Client: My target is a DNA-binding protein from Archaea. What is the binding site like, given these sequences?

Target: MSQAELTREVARRVFASEFNDSTYTFKESDDERAPNYALLPTGDRANRVFAVGTLTETEDVGEDSEYWRGRVVDPTGTFFVYAGQYQPEAASVLRDTETPAYVSVVGKPRTYETEDGTVNVSVRPETISIVDEATRDRWVVETAERTLDRIEEFEAWQDDQEAPESGSTAPTNEYAQMARERYDSPVENYRRDVIEALENVEDVEATA

Starting minibinder: NFIIDMLEEEIDSALNQMDYREDKIEMLKFELKTASGGRRRELKRQIAENHEKARGYLAEIQANKAIVAILRNQ

Modelled complex:
Amino acid sequence: MSQAELTREVARRVFASEFNDSTYTFKESDDERAPNYALLPTGDRANRVFAVGTLTETEDVGEDSEYWRGRVVDPTGTFFVYAGQYQPEAASVLRDTETPAYVSVVGKPRTYETEDGTVNVSVRPETISIVDEATRDRWVVETAERTLDRIEEFEAWQDDQEAPESGSTAPTNEYAQMARERYDSPVENYRRDVIEALENVEDVEATA
Amino acid sequence: NFIIDMLEEEIDSALNQMDYREDKIEMLKFELKTASGGRRRELKRQIAENHEKARGYLAEIQANKAIVAILRNQ
Repeated sequence: MSQAELTREVARRVFASEFNDSTYTFKESDDERAPNYALLPTGDRANRVFAVGTLTETEDVGEDSEYWRGRVVDPTGTFFVYAGQYQPEAASVLRDTETPAYVSVVGKPRTYETEDGTVNVSVRPETISIVDEATRDRWVVETAERTLDRIEEFEAWQDDQEAPESGSTAPTNEYAQMARERYDSPVENYRRDVIEALENVEDVEATA
Repeated sequence: NFIIDMLEEEIDSALNQMDYREDKIEMLKFELKTASGGRRRELKRQIAENHEKARGYLAEIQANKAIVAILRNQ
């Protein structure tokens, strides 16, 4: 397999609320080693995510070996992060960090089914790092920007689908189409999440 | 730095391979809950094989990260 075909995937910036709605996963080839993607409701694929929030709780939920769960809270919800024997550096951070603490997490979405049949999404971490409040605030702004970009492209695609008689040349957006087919949540829900998250950050200016 | 970039790409590739093996182990363990007889023995063998592969990728990741750390201190 050539190195060019395995180039590093850019981690997607996504709020916890949208991440937790991203319950559909897929591959784009039949190769068992092909990347696994979570489908974002705002019309993108995510092999990796970049999340920042407050680590509020950690717990070893393992039976035969350590399996650490962390709760990482952003303005919109909670990322659940699990690190086992194959994520020793991330597991060490979860084990040793005194909560609460601001953390950044880079990792891959995983789906799992609970006993009641609900599909939930969590992060298998590649990296967990202690960060400061300024880093958290920058992440919120940048994630809001990326989310609004996805929403704008989704809406442009959607408008083109509803008025095809015009000479519109709106770009094809296959992930918006997939999201429309797989999820019921309108992108307006995620626009509301952006507004809520930005209002949270704006209080920093009021306290300076 | 070309060498550090190449090593980081190899680390990412090994991470993807390790993740695939870990996912496979979880799937096999789920099936094991209801398996019996020869199927149960075969599932345990496949679980052990996938653990061995995952440990190999972890070792590769750790070795390459150590090399990157050395090169960045040069």

Consultant: The target's strands present a mostly basic surface of R48, K108, R110 and R124, along with the acidic E126. Its loops contribute L6 to R8, E32 to P35, and Y86. The binder meets this site with two helices. Every structure and every change in binding described here is a prediction, with no measurement behind it.

Client: What happens to binding when the binder carries N16L?

Consultant: Binding probably stays level. In helix 1, N16 hydrogen-bonds to target K108. Leucine cannot make that bond and rests against target L6 instead, so a nonpolar contact may be compensating for a polar one. The starting design remains the parent sequence, the one on which the next step builds.

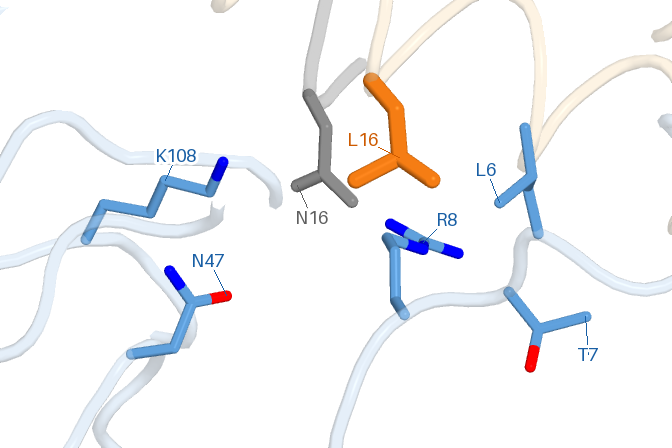
N16L is shown with the old side chain in gray, the new one in orange, and target residues including L6 and K108 in blue. The close-ups each come from a single predicted structure, whose polar contacts are dashed; the text follows the consensus of the predictions, so the two can differ.

Client: Is R72E harmful or helpful?

Consultant: Neither, by prediction. This position lies near the end of helix 2, where neither arginine nor glutamate keeps a lasting contact with the target. That is presumably why even a charge reversal goes unnoticed. R72 stays.

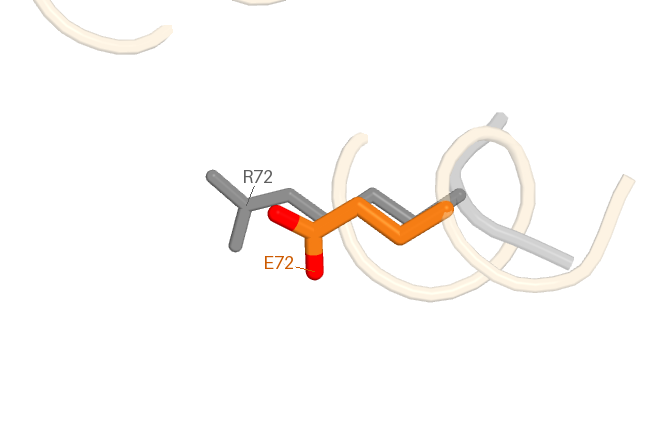
R72E is shown with no target residue near enough to draw.

Client: Is the D19G version a better binder than the parent sequence?

Consultant: Yes, it is predicted to be better. In helix 1, D19 forms salt bridges with target K108 and R124 and a backbone hydrogen bond to R124, but it also sits near the negative charge of target E126. Glycine merely brushes R124. Relief from repulsion or crowding may outweigh the lost bonds. D19G joins the parent sequence.

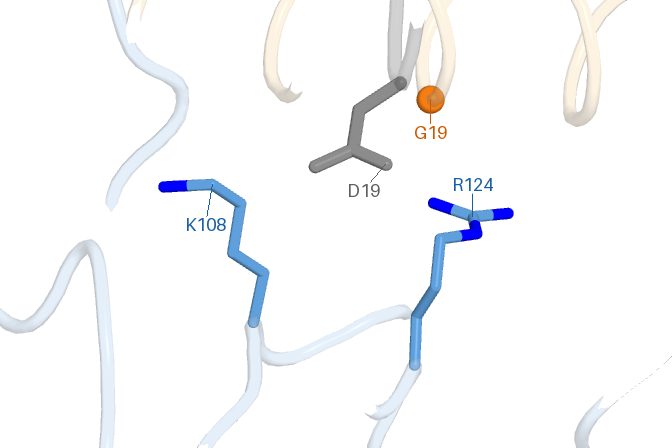
D19G is shown with target K108 and R124.

Client: I'm worried G19K might wreck binding. Should I be?

Consultant: Yes, binding is predicted to worsen sharply. Where glycine leaves room, lysine lies against target K108 and brings a positive charge close to target R124. Since glycine outperforms both an acid and a base, I infer that this spot favors smallness, with positive charge especially unwelcome. G19 stays.

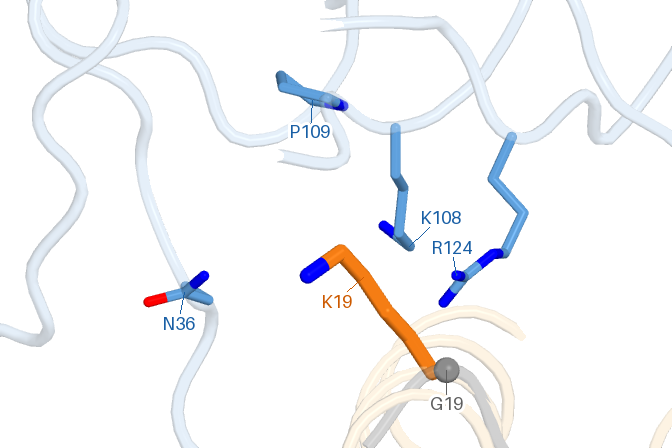
G19K is shown with target N36, K108, P109 and R124.

Client: What does H51Y do to binding?

Consultant: Binding probably deteriorates a great deal. H51, in helix 2, holds target Y86 through packing and hydrogen bonds, one involving backbone. Tyrosine only grazes target Q85 and Y86, and binder R55 loses its contact with Y86 too. The larger ring seems unable to reproduce histidine's fit, so H51 is kept.

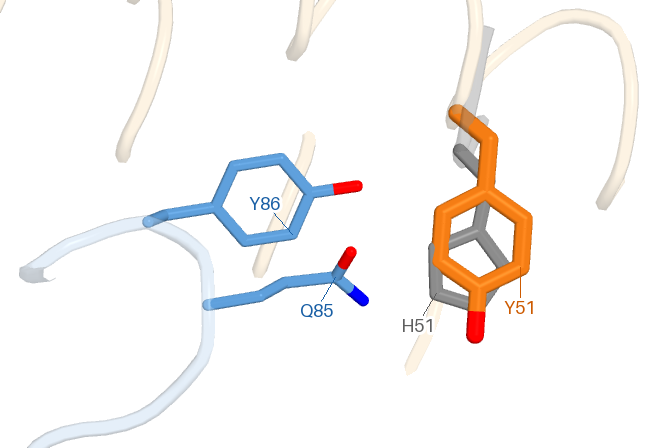
H51Y appears beside target Q85 and Y86.

Client: Does E26A hurt or help?

Consultant: Neither, the predictions suggest. E26 in helix 1 makes only glancing contact with target R110, and so does alanine. Opposite charges that hardly meet appear to contribute little. The parent sequence is unchanged.

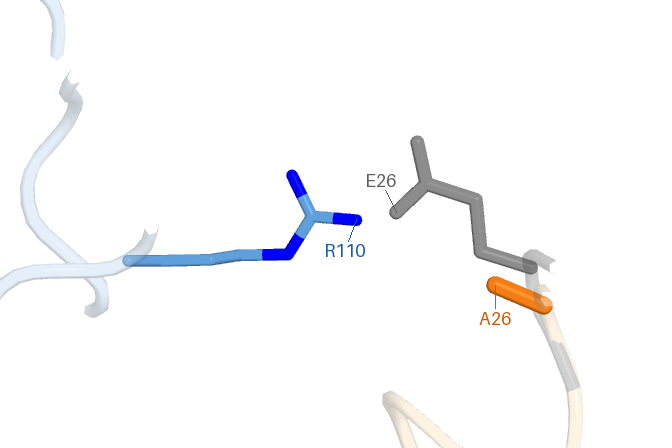
E26A appears beside target R110.

Client: Does the E22A version bind better than the parent sequence?

Consultant: No, it is predicted to be a far poorer binder. From helix 1, E22 forms a salt bridge with target R124, hydrogen-bonds to target Q87, and lies against Y86 and R124. Alanine retains just a faint touch on R124, and a new contact between binder E9 and target T7 does not compensate. Glutamate seems to tie the basic strands to the Y86 loop, and it stays.

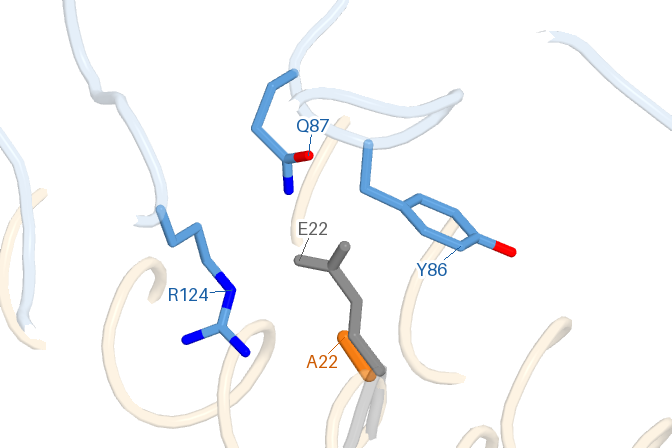
E22A is shown with target Y86, Q87 and R124.

Client: Should I worry about A54M?

Consultant: No, it is expected to leave binding alone. Both alanine and methionine at this helix 2 position sit against target Y86. Elsewhere, binder E22 loses its packing on Y86 and R124 and its bond to target Q87, while binder G19 and E22 reach target R110 and binder N16 bonds to the backbone of target R33. These shifts may cancel out. A54 stays.

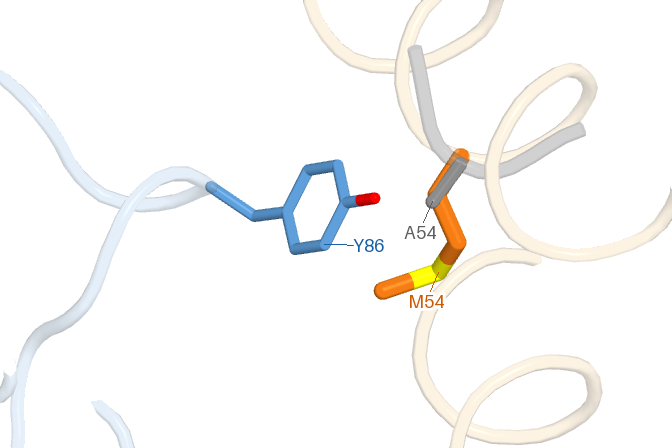
A54M appears beside target Y86.

Client: What happens when the binder carries Y20T?

Consultant: Predicted binding stays about level. Y20 in helix 1 leans on target E32, whereas the smaller threonine only skims target K27 and E32. The ring's contact seems dispensable, but with nothing gained, the parent sequence keeps Y20.

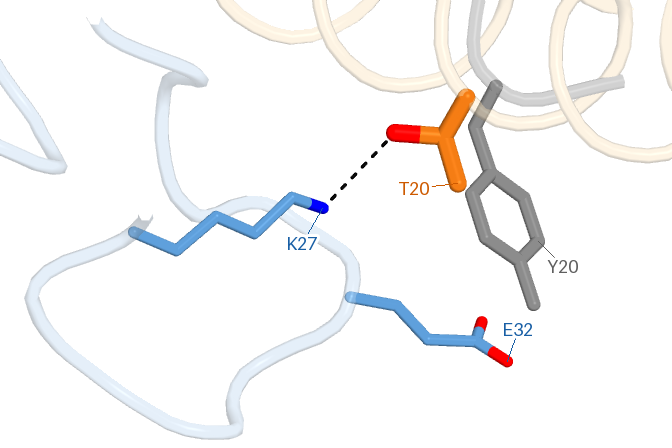
Y20T is shown with target K27 and E32.

Client: Is N16Y harmful or helpful?

Consultant: Harmful, according to the prediction. In the parent sequence, N16 hydrogen-bonds to target N47 and K108. Tyrosine instead lies along target R33, A34 and P35, bonding to the A34 backbone. Binder R21 also loses its salt bridge to target E32, and binder R55 its contact with target Y86. Since leucine is tolerated here, the ring's bulk may matter more than the lost hydrogen bonds. N16 stays.

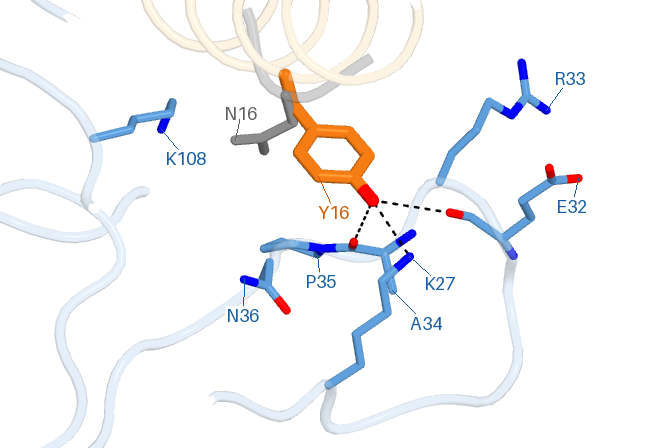
N16Y is shown with target residues including R33, A34, P35 and K108.

Client: Is the A54I version better than the parent sequence?

Consultant: No, it is modelled as a much poorer binder. Isoleucine still meets target Y86, but its neighbors suffer: binder H51 loses its backbone hydrogen bond to Y86, binder R55 comes off that residue, and binder L58 leaves target P88. Isoleucine branches close to the backbone, so it may act as a wedge where flexible methionine can bend aside. The substitution is dropped.

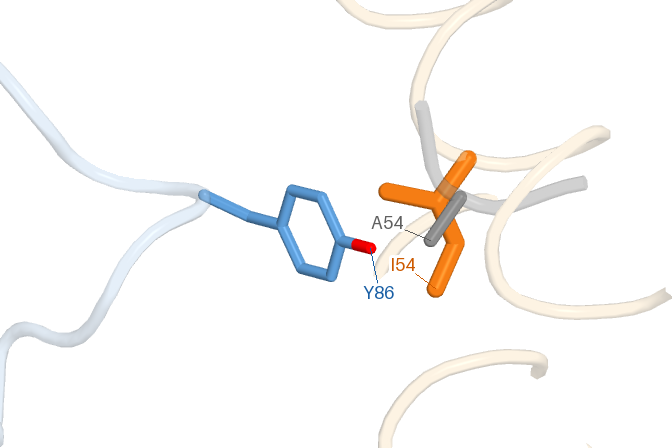
A54I appears beside target Y86.

Client: I'm worried A54E might spoil binding. Should I be?

Consultant: Yes, binding is predicted to worsen. Glutamate touches target Y86 as alanine does and adds a hydrogen bond to it, but the binder adopts a different pose. A charge may be hard to accommodate in this snug spot, though the rearrangement makes the cause uncertain. Alanine is retained.

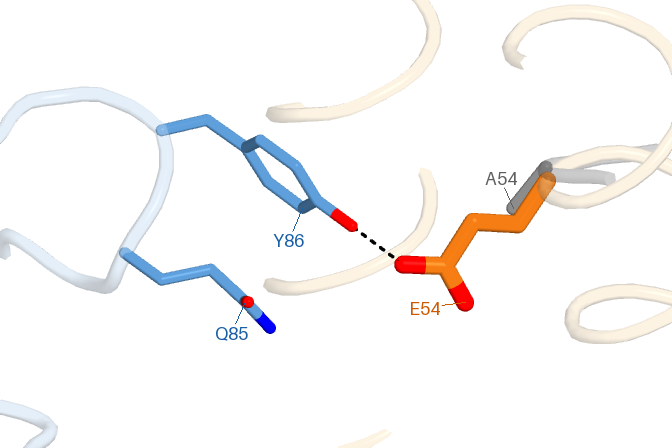
A54E is shown with target Q85 and Y86, with the old binder superimposed on the new pose.

Client: What happens to binding with D23E?

Consultant: It probably deteriorates. D23 in helix 1 forms salt bridges to target R110 and R124, while the longer glutamate pairs only with R124. Binder E8, E9 and L15 gain contacts, but binder D12 loses its bridge to target R48 and binder E22 its packing against R124. With the charge unchanged, length is the likely problem. D23 stays.

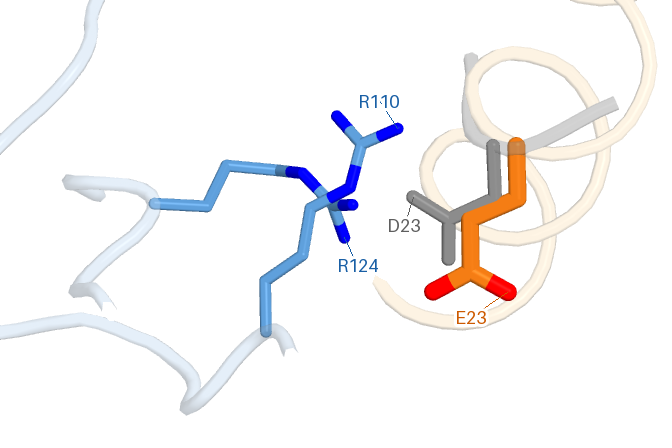
D23E is shown with target R110 and R124.

Client: Is Q17G harmful or helpful?

Consultant: Helpful, and by a large predicted margin. Q17 in helix 1 rests against target R33, while glycine scarcely reaches target E32 and R33. Further along the helix, binder E9 gains packing against target L6 and hydrogen bonds to the backbone of target T7 and R8. Glycine usually costs a helix stability, but removing this side chain may let the binder settle more favorably. The parent sequence now carries Q17G+D19G.

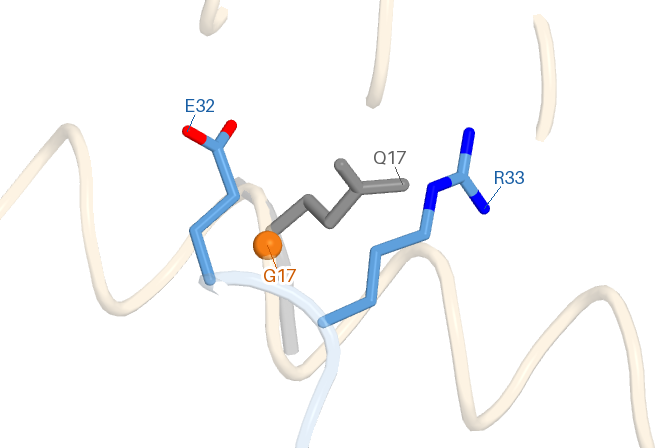
Q17G appears beside target E32 and R33.

Client: Does the E26Q version beat that parent sequence?

Consultant: No, they are predicted to be on par. Glutamine hydrogen-bonds to target R110, which glutamate hardly reaches. With alanine also making no difference, position 26 looks peripheral, and the substitution is not carried forward.

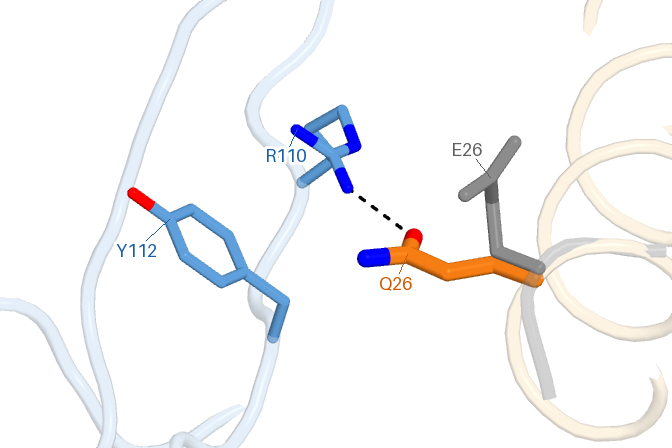
E26Q is shown with target R110 and Y112.

Client: Should I be concerned about E9I?

Consultant: No, computed binding is about the same. Isoleucine keeps binder E9's packing against target L6 and T7, but gives up target R8 and the hydrogen bonds to that loop's backbone. Nonpolar contact may replace them, or they may matter little, which cautions against crediting them for the gain from Q17G. Binder E9 stays.

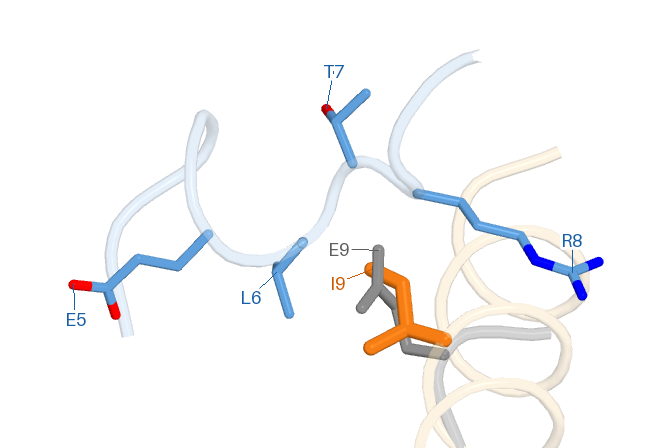
E9I is shown with target E5, L6, T7 and R8.

Client: What does A14M do to binding?

Consultant: Binding probably holds steady. At this helix 1 position, both alanine and methionine only graze target R33. That arginine swaps its salt bridge from binder E60 to binder E10, plausibly an even exchange. The parent sequence keeps A14.

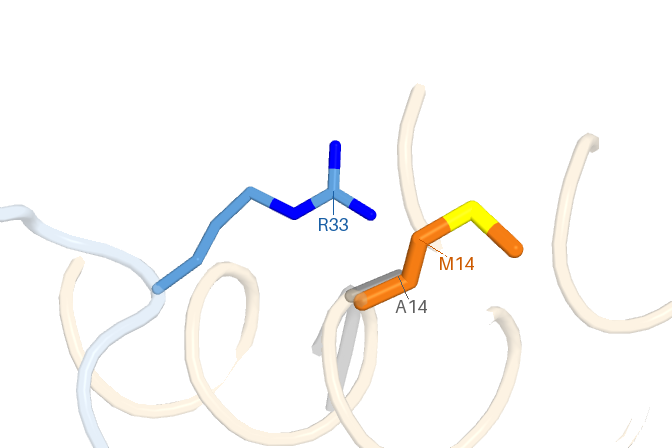
A14M appears beside target R33.

Client: Does D12W harm or help?

Consultant: Neither, as modelled. D12 in helix 1 touches target R8 and forms salt bridges with target R48 and K108, though it lies near the like charge of target E126. Tryptophan spreads across the target's T7, R8, E9 and P35 and hydrogen-bonds to its N47, while binder D5 and E8 gain contacts with R8. Broader packing seems to balance the lost charge pairs. D12 stays.

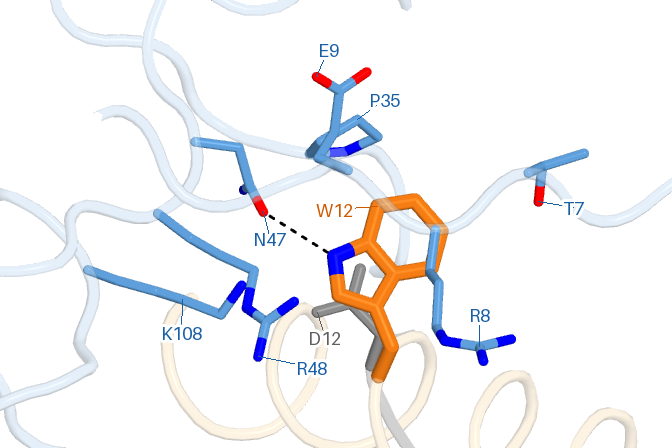
D12W is shown with target T7, R8, E9, P35, N47, R48 and K108.

Client: Which design comes out best overall?

Consultant: Q17G+D19G, which is predicted to bind far better than the start and has a confidently modelled interface.

Its sequence: NFIIDMLEEEIDSALNGMGYREDKIEMLKFELKTASGGRRRELKRQIAENHEKARGYLAEIQANKAIVAILRNQ

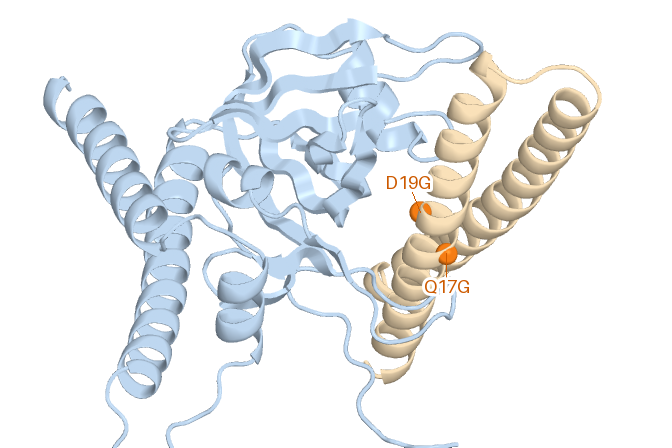
The whole complex is shown with the target in pale blue, the binder in pale orange, and Q17G+D19G marked by orange spheres.

Client: So what does this target want from a binder?

Consultant: The predictions favor a close fit around target Y86, supplied by binder M18, E22, H51, A54, R55 and L58. Histidine suits position 51, where tyrosine is costly. Position 54 takes alanine or flexible methionine, but fares worse with glutamate and far worse with isoleucine.

They also favor well-placed acids facing target R124: glutamate at binder position 22 and the shorter aspartate at 23. At 17 and 19, facing target R33 and the basic strands, glycine does best among the residues tried, even though it makes fewer contacts. Binder positions 9, 12, 14, 20, 26 and 72 tolerate their substitutions without gain, and 16 accepts asparagine or leucine.

For predicted binding, avoid a positive charge at 19, a bulky ring at 16, trimming E22 or lengthening D23, and substitutions that loosen helix 2's hold on target Y86.